The target is a DUF4325 domain-containing protein from Gammaproteobacteria.

Target sequence: MNTIKVYDLTGRNAISMQKGDKIYQILIENIMEKQKTILDFKDVSLFASPFFNAAIGHLLKDITIDELLIYMEPTNLNDTGKELLNLVISNALSFYSEKENKSE

Starting nanobody, numbered sequentially along the chain: QVQLQESGGGLVQAGGSLRLSCAASGSISDNDVVTWYRQAPGKQREWVATMKWADFILYASSVEGRFTLSRDNAKNTVYLQMNSLKPEDTAVYYCNLGEPGSRYWGQGTQVTVSS

Modelled complex:
């Protein structure tokens, strides 16, 4: 089990794609090794879709929603962060499912 | 090892309701991820809904507002309440139960919605 203090990577504001991509790289490696990762959002107060899309939404290109939720758990995420994360996950699932239907 | 069995499928007219059950042979804990998928003939498997404890429940946009997930840990059973059914909901419905290192699938239950 691994814990990432998101504040150490983003500071107070988790808003950029570049910082999201750093988290993506850690998550995908840990998921491939079947290791659970806790994302600790303590002291992170501002969120934007580019961050969550890069960090978490991008994973759903290659893994299923059940795999994501088995191996990733956010903690200390404020209410706006939770709402935005849920929206990002829902949009990513629709996007990647729609792409698969068109190709197959 | 956990075995899953879906039930509650059948034939229903459009606008009708069905409740699917997914019974597990072992204990279901709050940390288990429960997911429903569906697959119509000739199409790829499609995500329908997922939950991890009461704090994390998501629905596909095509079913949100019509389908409701719930669970009864004392009965080791998960439910999918399906209301306002449409012909496009016709599919075999599968439940999936997941925990670190292990993923389990049921054999599916057929849902057919006539117009």
């Amino acid at each position: 089990m691994n814990t990432i203090k998101v504040y150490d990577l983003t500071g107070r504001n988790a808003i950029s794609m570049q910082k999201g991509d750093k988290i993506y790289q850690i998550l995908i490696e840990n998921i491939m090794e079947k290791q659970k990762t806790i994302l600790d959002f303590k002291d992170v107060s501002l969120f934007a879709s580019p961050f969550f899309n890069a960090a978490i939404g991008h994973l759903l290109k290659d893994i299923t929603i059940d795999e994501l939720l088995i191996y990733m758990e956010p903690t200390n995420l404020n209410d706006t962060g939770k709402e935005l994360l849920n929206l990002v996950i829902s949009n990513a699932l629709s996007f990647y499912s729609e792409k698969e239907n068109k190709s197959e | 090892q956990v075995q899953l069995q879906e039930s509650g499928g059948g034939l229903v007219q459009a606008g009708g309701s069905l409740r699917l059950s997914c019974a597990a042979s072992g204990s279901i804990s709050d940390n288990d991820v429960v997911t429903w998928y569906r697959q119509a003939p000739g199409k790829q498997r499609e995500w329908v809904a997922t939950m991890k404890w009461a704090d994390f429940i998501l629905y596909a946009s095509s079913v949100e507002g019509r389908f409701t997930l719930s669970r009864d840990n004392a009965k080791n059973t998960v439910y999918l309440q399906m209301n306002s059914l449409k012909p496009e909901d016709t599919a075999v419905y599968y439940c999936n139960l997941g925990e670190p290192g292990s993923r389990y699938w049921g054999q599916g239950t057929q849902v057919t919605v006539s117009s």

Nothing here is measured in a lab: the structures are computed, and each effect is judged from how a prediction rates the interface.

We begin with Asn31→Asp, in the nanobody's CDR1, where the asparagine has no steady contact with the target. The result is a large predicted loss, and the mutant finds no reliable binding position. No lost contact explains this, and we keep the starting design.

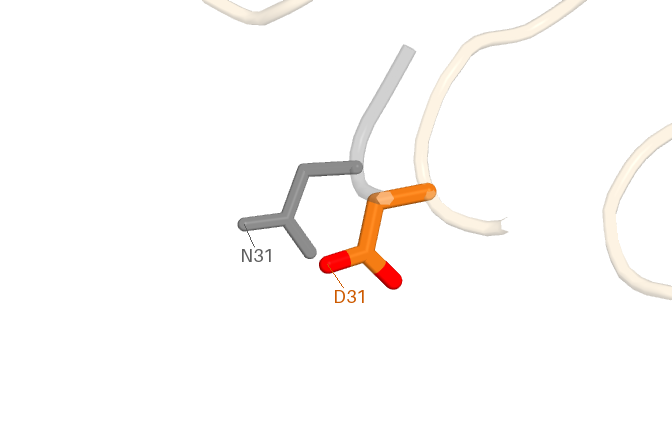
Asn31→Asp, with no target residue near enough to draw; close-ups show old side chains in gray, new ones in orange and target residues in blue. In every panel, a dashed line is a polar contact in that particular model; the text follows the consensus of the predictions, so the two can differ.

Next comes Leu58→Ile/Glu99→Asn/Gly101→Ala. Leu58, in CDR2, rests on the target's Asn86 and Ile89. In CDR3, Glu99 grazes target Ile70, and the Gly101 backbone hydrogen-bonds to target Tyr71. The combination is predicted to be neutral. Ile58 adds target Ile65 to its contacts, Asn99 still grazes Ile70, and Ala101 loses the hydrogen bond, while the binder's Asp55 gains a salt bridge to target Lys82. Gains and losses may cancel, and the swaps are dropped.

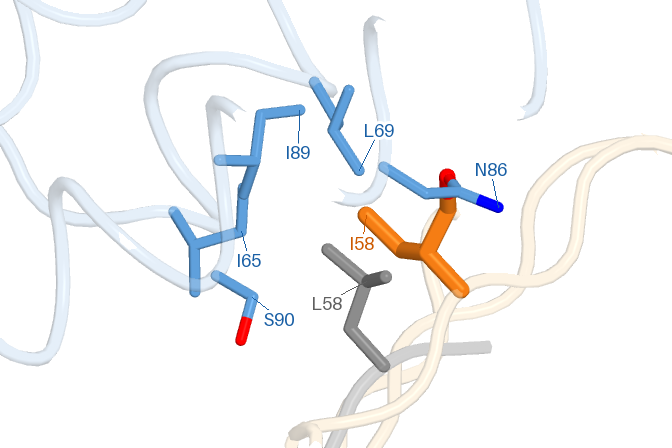
Leu58→Ile beside target Ile65, Leu69, Asn86, Ile89 and Ser90.

Pro100→Ala replaces a CDR3 ring that lies against target Ile70. This mutant scores level with the starting design, which stays. Alanine only brushes Ile70 and Tyr71, so the proline's packing seems to contribute little.

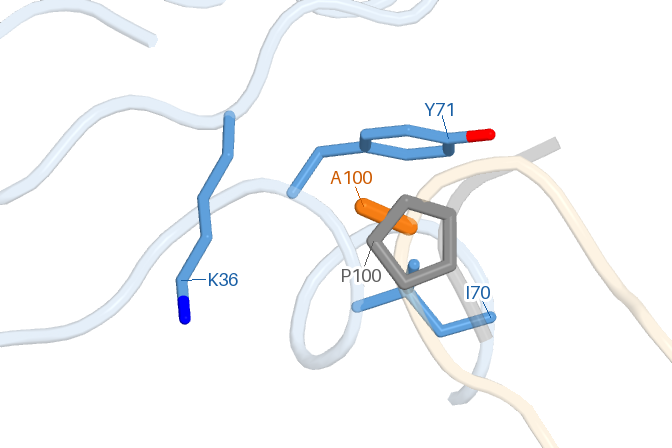
Pro100→Ala with target Lys36, Ile70 and Tyr71.

Now take Phe56→Gln/Ile57→Lys/Glu99→Arg. In CDR2, Phe56 leans on target Leu69 and Ile57 has no steady partner; Glu99 is at the edge of target Ile70. The mutant is predicted to improve binding and becomes the best design so far. Neither Gln56 nor Lys57 holds a contact, and Arg99 just skims Ile70 and Tyr71. The binder's Trp53, however, settles on target Leu69 and Met72, hydrogen-bonding to the Met72 backbone. Its Lys52 loses a backbone bond to Leu69 but escapes the like charge of target Lys36. Added positive charge may suit a site bearing Asp66, Glu67 and Glu73, though no swap can be credited alone.

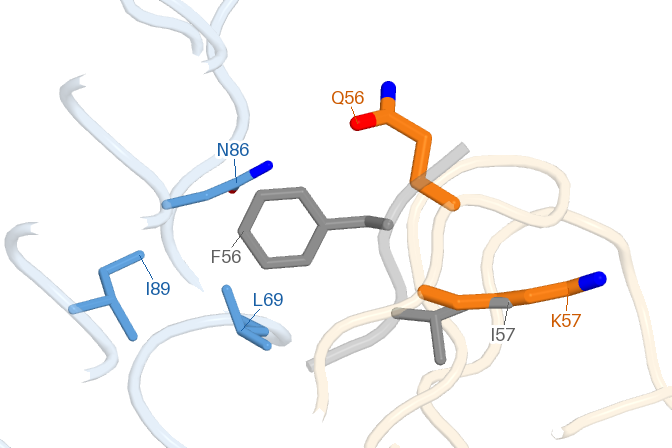
Phe56→Gln/Ile57→Lys near target Leu69, Asn86 and Ile89.

On that design we try Trp53→Val/Arg99→Glu/Pro100→Phe. Trp53 covers target Leu69, Met72, Glu73 and Pro74 and bonds to the backbone of Leu69 and Met72, while Arg99 and Pro100 sit by target Ile70. The mutant scores far below the best design so far, with no convincing complex, and is discarded. The lost tryptophan contacts, the restored negative charge or the bulk at 100 could each be responsible.

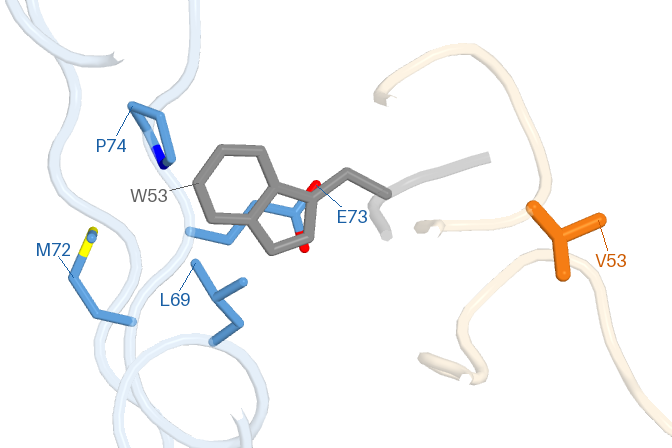
Trp53→Val, laid onto the earlier design's pose, with target Leu69, Met72, Glu73 and Pro74.

Gly101→Lys puts a long side chain where the CDR3 backbone bonds to target Tyr71. It is predicted to impair binding, so glycine stays. The hydrogen bond disappears, the lysine lies against target Lys34, and the binder's framework Tyr37 stops packing on target Ile65 and Asp66. Alanine also lost this bond, in a mutant that was neutral overall, so the added harm may come from lysine's size or its charge beside Lys34.

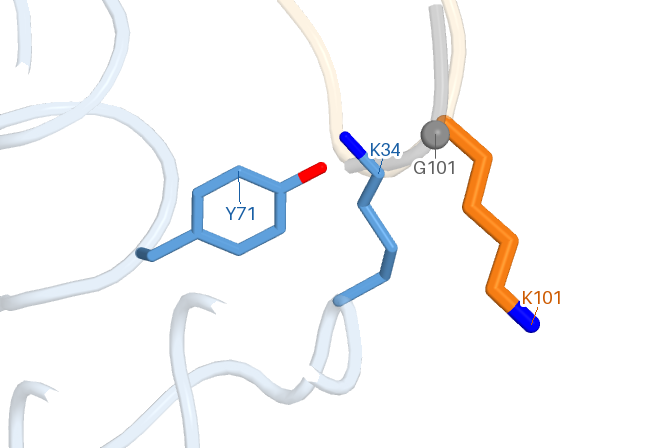
Gly101→Lys with target Lys34 and Tyr71.

The next mutant is Val33→Tyr/Thr35→Pro/Trp53→Phe. In CDR1, Val33 nestles against target Leu69 and Ile70, and Thr35 lightly touches target Ile65 and Asp66. Trp53 spans the target's Leu69 and Met72 to Pro74. The predicted loss is large, no dependable pose emerges, and the swaps are dropped. Tyrosine may not fit the valine's space, proline may distort the backbone, and phenylalanine lacks tryptophan's hydrogen-bond donor.

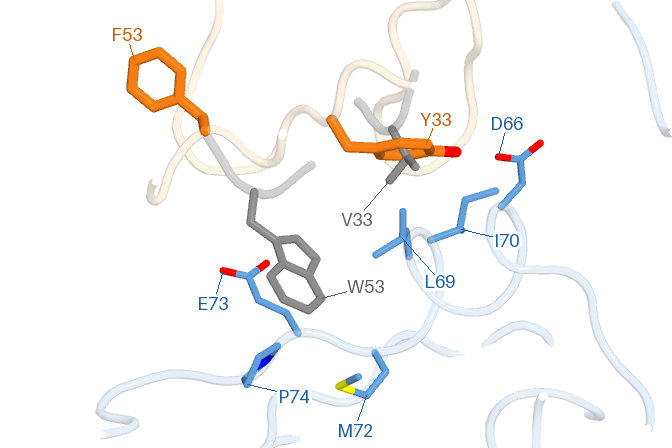
Val33→Tyr/Trp53→Phe with target Asp66, Leu69, Ile70, Met72, Glu73 and Pro74.

Gly98→Leu/Arg99→Lys/Pro100→Tyr rewrites a stretch of CDR3 in which Gly98 and Arg99 graze target Ile70 and Pro100 presses on it. This is predicted to be strongly deleterious and is set aside. The binder cannot be placed with confidence. Since the charge is conserved, crowding by leucine and tyrosine is a plausible cause.

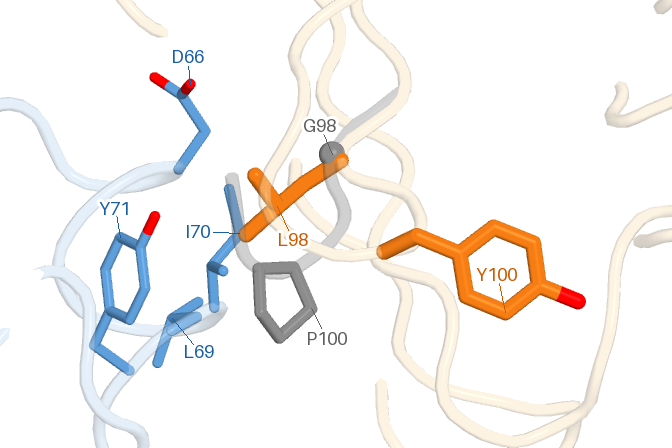
Gly98→Leu/Pro100→Tyr, laid onto the earlier design's pose, with target Asp66, Leu69, Ile70 and Tyr71.

With Asn31→Asp/Gln56→Phe/Lys57→Ile, we change three binder residues that have no steady target contact. The mutant outperforms the best design so far in silico and takes its place. Phe56 now packs against target Leu69 and Asn86, while Asp31 and Ile57 remain free. The binder's Thr50 moves from target Leu69 to Ile65, and Lys52 regains both its backbone bond to Leu69 and its closeness to target Lys36. The restored ring is a likely contributor.

Notice that this design differs from the start only by Asp31 and Arg99. Asp31 alone brought a large predicted loss, so Glu99→Arg makes the difference in this background, perhaps by offsetting the negative charge.

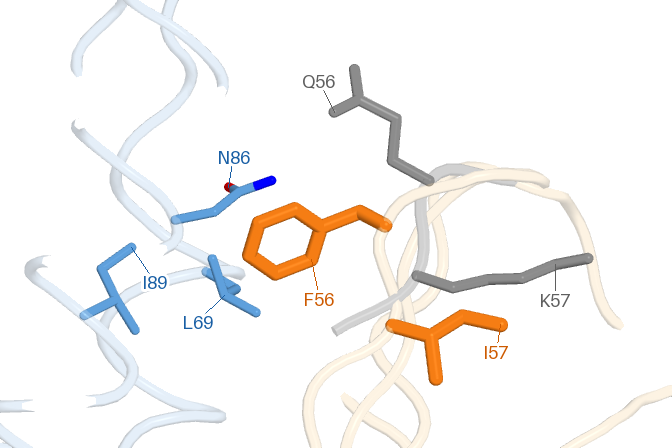
Gln56→Phe/Lys57→Ile with target Leu69, Asn86 and Ile89.

From there we test Trp53→Gly/Ala54→Asp/Ile57→Lys, all in CDR2. Trp53 by now packs only on target Glu73, and the other two have no lasting contacts. The outcome is a predicted loss, and the swaps are not kept. Gly53 and Asp54 have no partners, Lys57 skims target Asn86, and the binder's Asp31 ends up near the like charge of Glu73. Extra acid near this acidic patch may be unwelcome, but the contacts do not single out a cause.

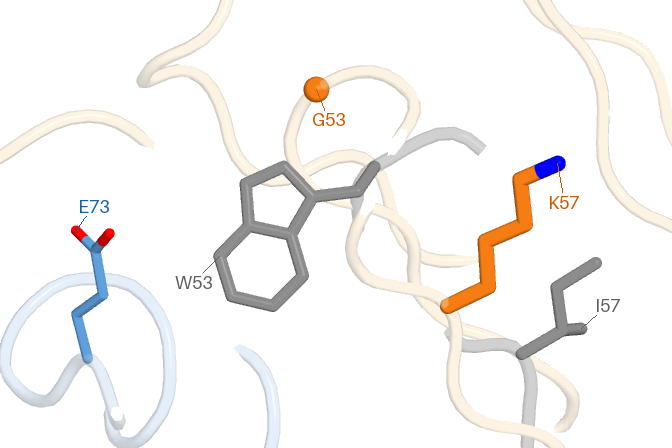
Trp53→Gly/Ile57→Lys with target Glu73.

Consider Phe56→Tyr/Leu58→Ile/Arg103→Tyr. Phe56 contacts target Leu69 and Asn86, and Leu58 contacts Asn86 and Ile89. Arg103, in CDR3, forms salt bridges with target Asp66 and Glu67 and lies along Ile70. The mutant underperforms in silico, so nothing carries forward. Tyr56 adds a hydrogen bond to Asn86, Ile58 shifts to target Ile65 and Leu93, and Tyr103 retains only Ile70. Losing the salt bridges probably matters, as a neutral ring cannot pair with those acids.

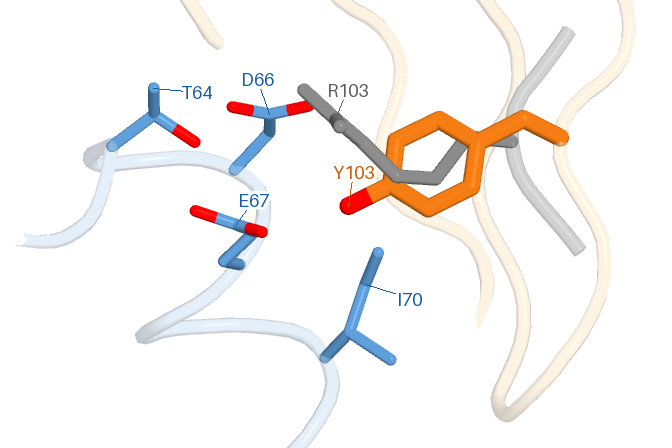
Arg103→Tyr with target Thr64, Asp66, Glu67 and Ile70.

Next is Thr35→Ala/Trp53→Gly/Phe56→Tyr. Thr35 brushes target Ile65 and Asp66, Trp53 rests on target Glu73, and Phe56 on target Leu69 and Asn86. We get a predicted gain, and this is now the best design so far. Ala35 grazes Asp66, Gly53 has no contact, and Tyr56 sits on Leu69 and Ile89. Elsewhere in the binder, Thr50 hydrogen-bonds to Asp66, Lys52 packs on Leu69 and Leu58 reaches Ile65, although Arg103 lets go of Glu67. Smaller side chains may let the surfaces settle together better. Evidently the tryptophan is dispensable here.

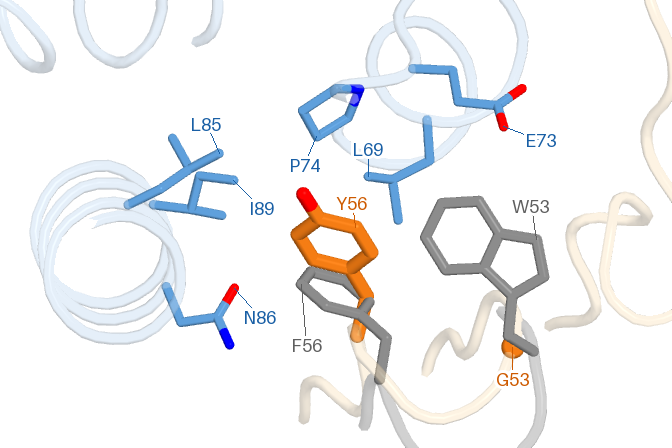
Phe56→Tyr/Trp53→Gly with target Leu69, Glu73, Pro74, Leu85, Asn86 and Ile89.

On this background comes Leu58→Ser/Gly98→Ser/Arg103→Glu. Leu58 lies on the target's hydrophobic Ile65, Ile89 and Leu93, Gly98 skims target Ile70, and Arg103 pairs with target Asp66. The mutant is predicted to impair binding severely and is rejected. Ser98 packs on Ile70, but Ser58 hardly reaches Leu93 and Glu103 has no steady contact. The loss likely reflects both an uncovered hydrophobic patch and an acid placed where the target is itself acidic.

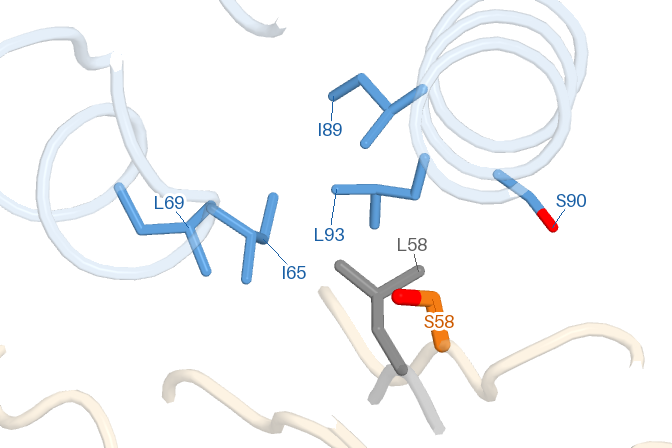
Leu58→Ser with target Ile65, Leu69, Ile89, Ser90 and Leu93.

In Tyr56→Trp/Gly98→Ser/Arg103→Phe, we replace the tyrosine on target Leu69 and Ile89, the glycine near target Ile70 and the arginine paired with target Asp66. It scores below the best design so far, which we keep. Trp56 spreads onto target Pro74, Leu85 and Asn86, Ser98 meets Ile70, and Phe103 rests on Glu67 and Ile70. The broader packing apparently does not make up for the missing salt bridge and the binder's Leu58 leaving target Leu93.

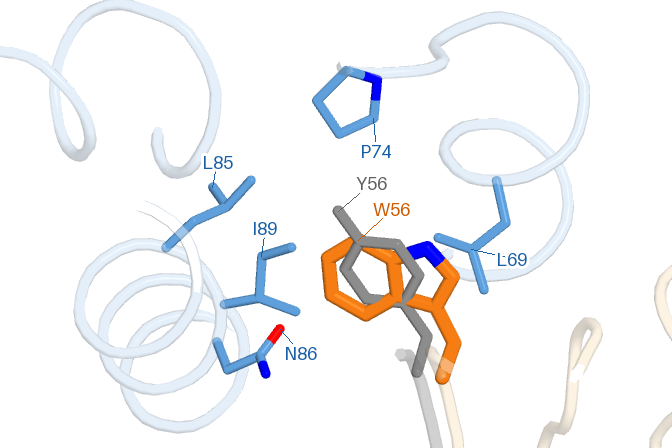
Tyr56→Trp with target Leu69, Pro74, Leu85, Asn86 and Ile89.

We turn to Asp31→Ala/Lys52→Tyr/Gly98→Asn. Asp31 is near target Glu73 and Lys52 near target Lys36, both like-charge pairs. Lys52 also packs on target Leu69 and bonds to its backbone, and Gly98 grazes Ile70. A large predicted loss follows, so the swaps are dropped. The binder docks differently: Ala31 brushes target Ile65, Tyr52 lies on Leu69 and Ile89 and bonds to Asn86, and Asn98 skims Ser90, Leu93 and Ser94. Lys52's hold on Leu69, or the small size of Gly98, may be worth more than relieving those repulsions.

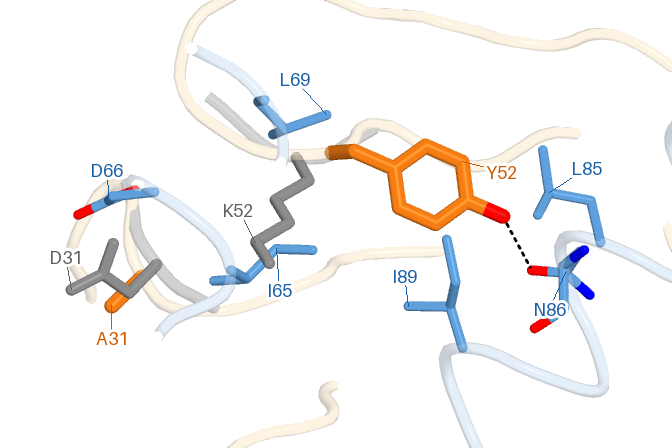
Lys52→Tyr/Asp31→Ala, with the old binder laid onto the new pose, near target Ile65, Asp66, Leu69, Leu85, Asn86 and Ile89.

Tyr56→Asn/Gly98→Met/Arg99→Trp alters the ring on target Leu69 and Ile89, along with two CDR3 residues that lightly touch target Ile70. The mutant underperforms badly in silico, yields no trustworthy complex and is not kept. An earlier design managed with polar glutamine at 56, so suspicion falls more on the bulk at 98 and the change at 99.

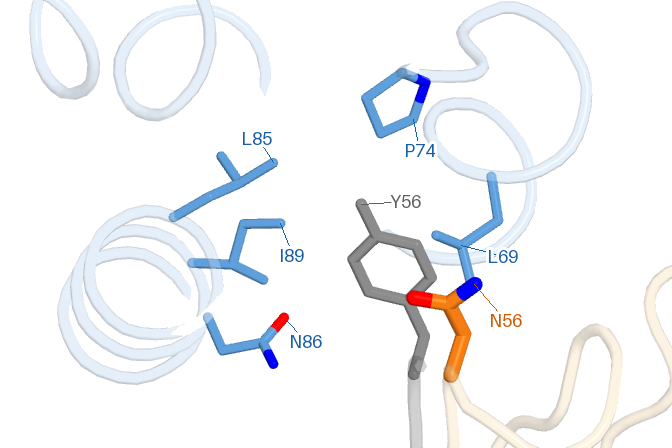
Tyr56→Asn with target Leu69, Pro74, Leu85, Asn86 and Ile89.

Then we have Asp55→Glu/Leu58→Val/Gly98→Pro. Asp55 makes a backbone hydrogen bond with target Asn86, Leu58 covers target Ile65, Ile89 and Leu93, and Gly98 borders Ile70. These swaps are predicted to be highly deleterious, leaving no well-defined pose, and we drop them. Proline may forbid a backbone shape that glycine allows, and valine may be too short for the patch.

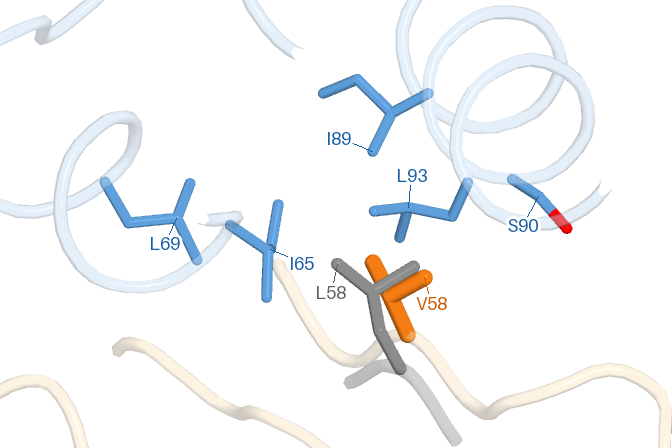
Leu58→Val with target Ile65, Leu69, Ile89, Ser90 and Leu93.

Tyr56→Phe removes just the hydroxyl from the ring on target Leu69 and Ile89. It is predicted to be beneficial, and we keep it. Phe56 holds those contacts and extends to target Pro74, Leu85 and Asn86, while the binder's Asp55 forms a salt bridge with target Lys82. This mostly hydrophobic hollow seems to prefer a ring with no polar tip. That also suggests the earlier gain with Tyr56 came from its companions, Ala35 and Gly53, together or singly.

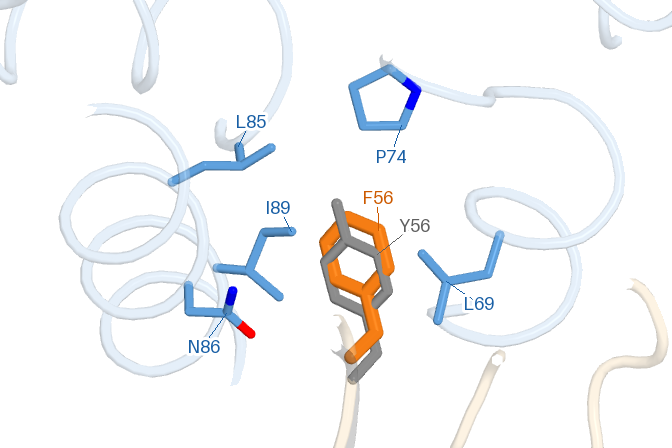
Tyr56→Phe with target Leu69, Pro74, Leu85, Asn86 and Ile89.

This is the best design overall. It carries Asn31→Asp/Thr35→Ala/Trp53→Gly/Glu99→Arg, scores far above the start, and has a confidently predicted interface.

Final nanobody: QVQLQESGGGLVQAGGSLRLSCAASGSISDDDVVAWYRQAPGKQREWVATMKGADFILYASSVEGRFTLSRDNAKNTVYLQMNSLKPEDTAVYYCNLGRPGSRYWGQGTQVTVSS

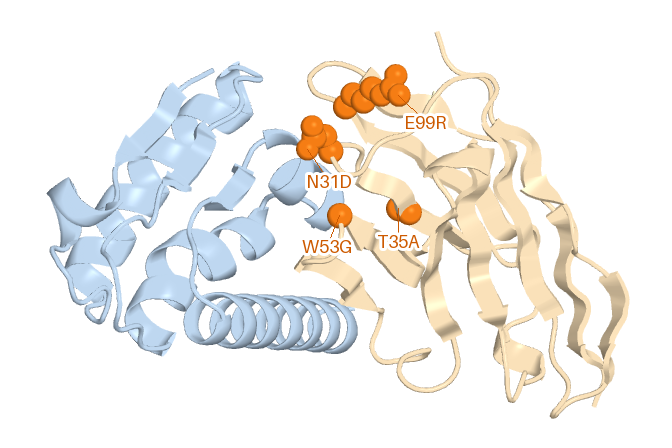
The whole final complex, with the target pale blue, the binder pale orange and the side chains that differ from the start as orange spheres.

So what does this target want? The predictions favor hydrophobic cover for its helical face: binder Phe56 among Leu69, Pro74, Leu85 and Ile89, Leu58 on Ile65, Ile89 and Leu93, framework Trp47 on Ile65 and Leu93, and a compact Val33 on Leu69 and Ile70. They favor polar partners for target Asp66, with a salt bridge from binder Arg103 and hydrogen bonds from Tyr37 and Thr50. Around the edge, binder Asp55 pairs with target Lys82, Lys52 bonds to the Leu69 backbone, and the Gly101 backbone bonds to Tyr71. Arginine is preferred to glutamate at binder position 99, at least alongside Asp31, and small residues at 35 and 53 work well together.

The predictions argue against a hydroxyl on the ring at 56, lysine at 101, and Asp31 combined with Glu99. Every mutant that replaced Gly98 or Arg103, shortened Leu58, or put an aromatic ring at 100 also brought a predicted loss. Those swaps always came with others, so treat them as cautions whose individual effects remain uncertain.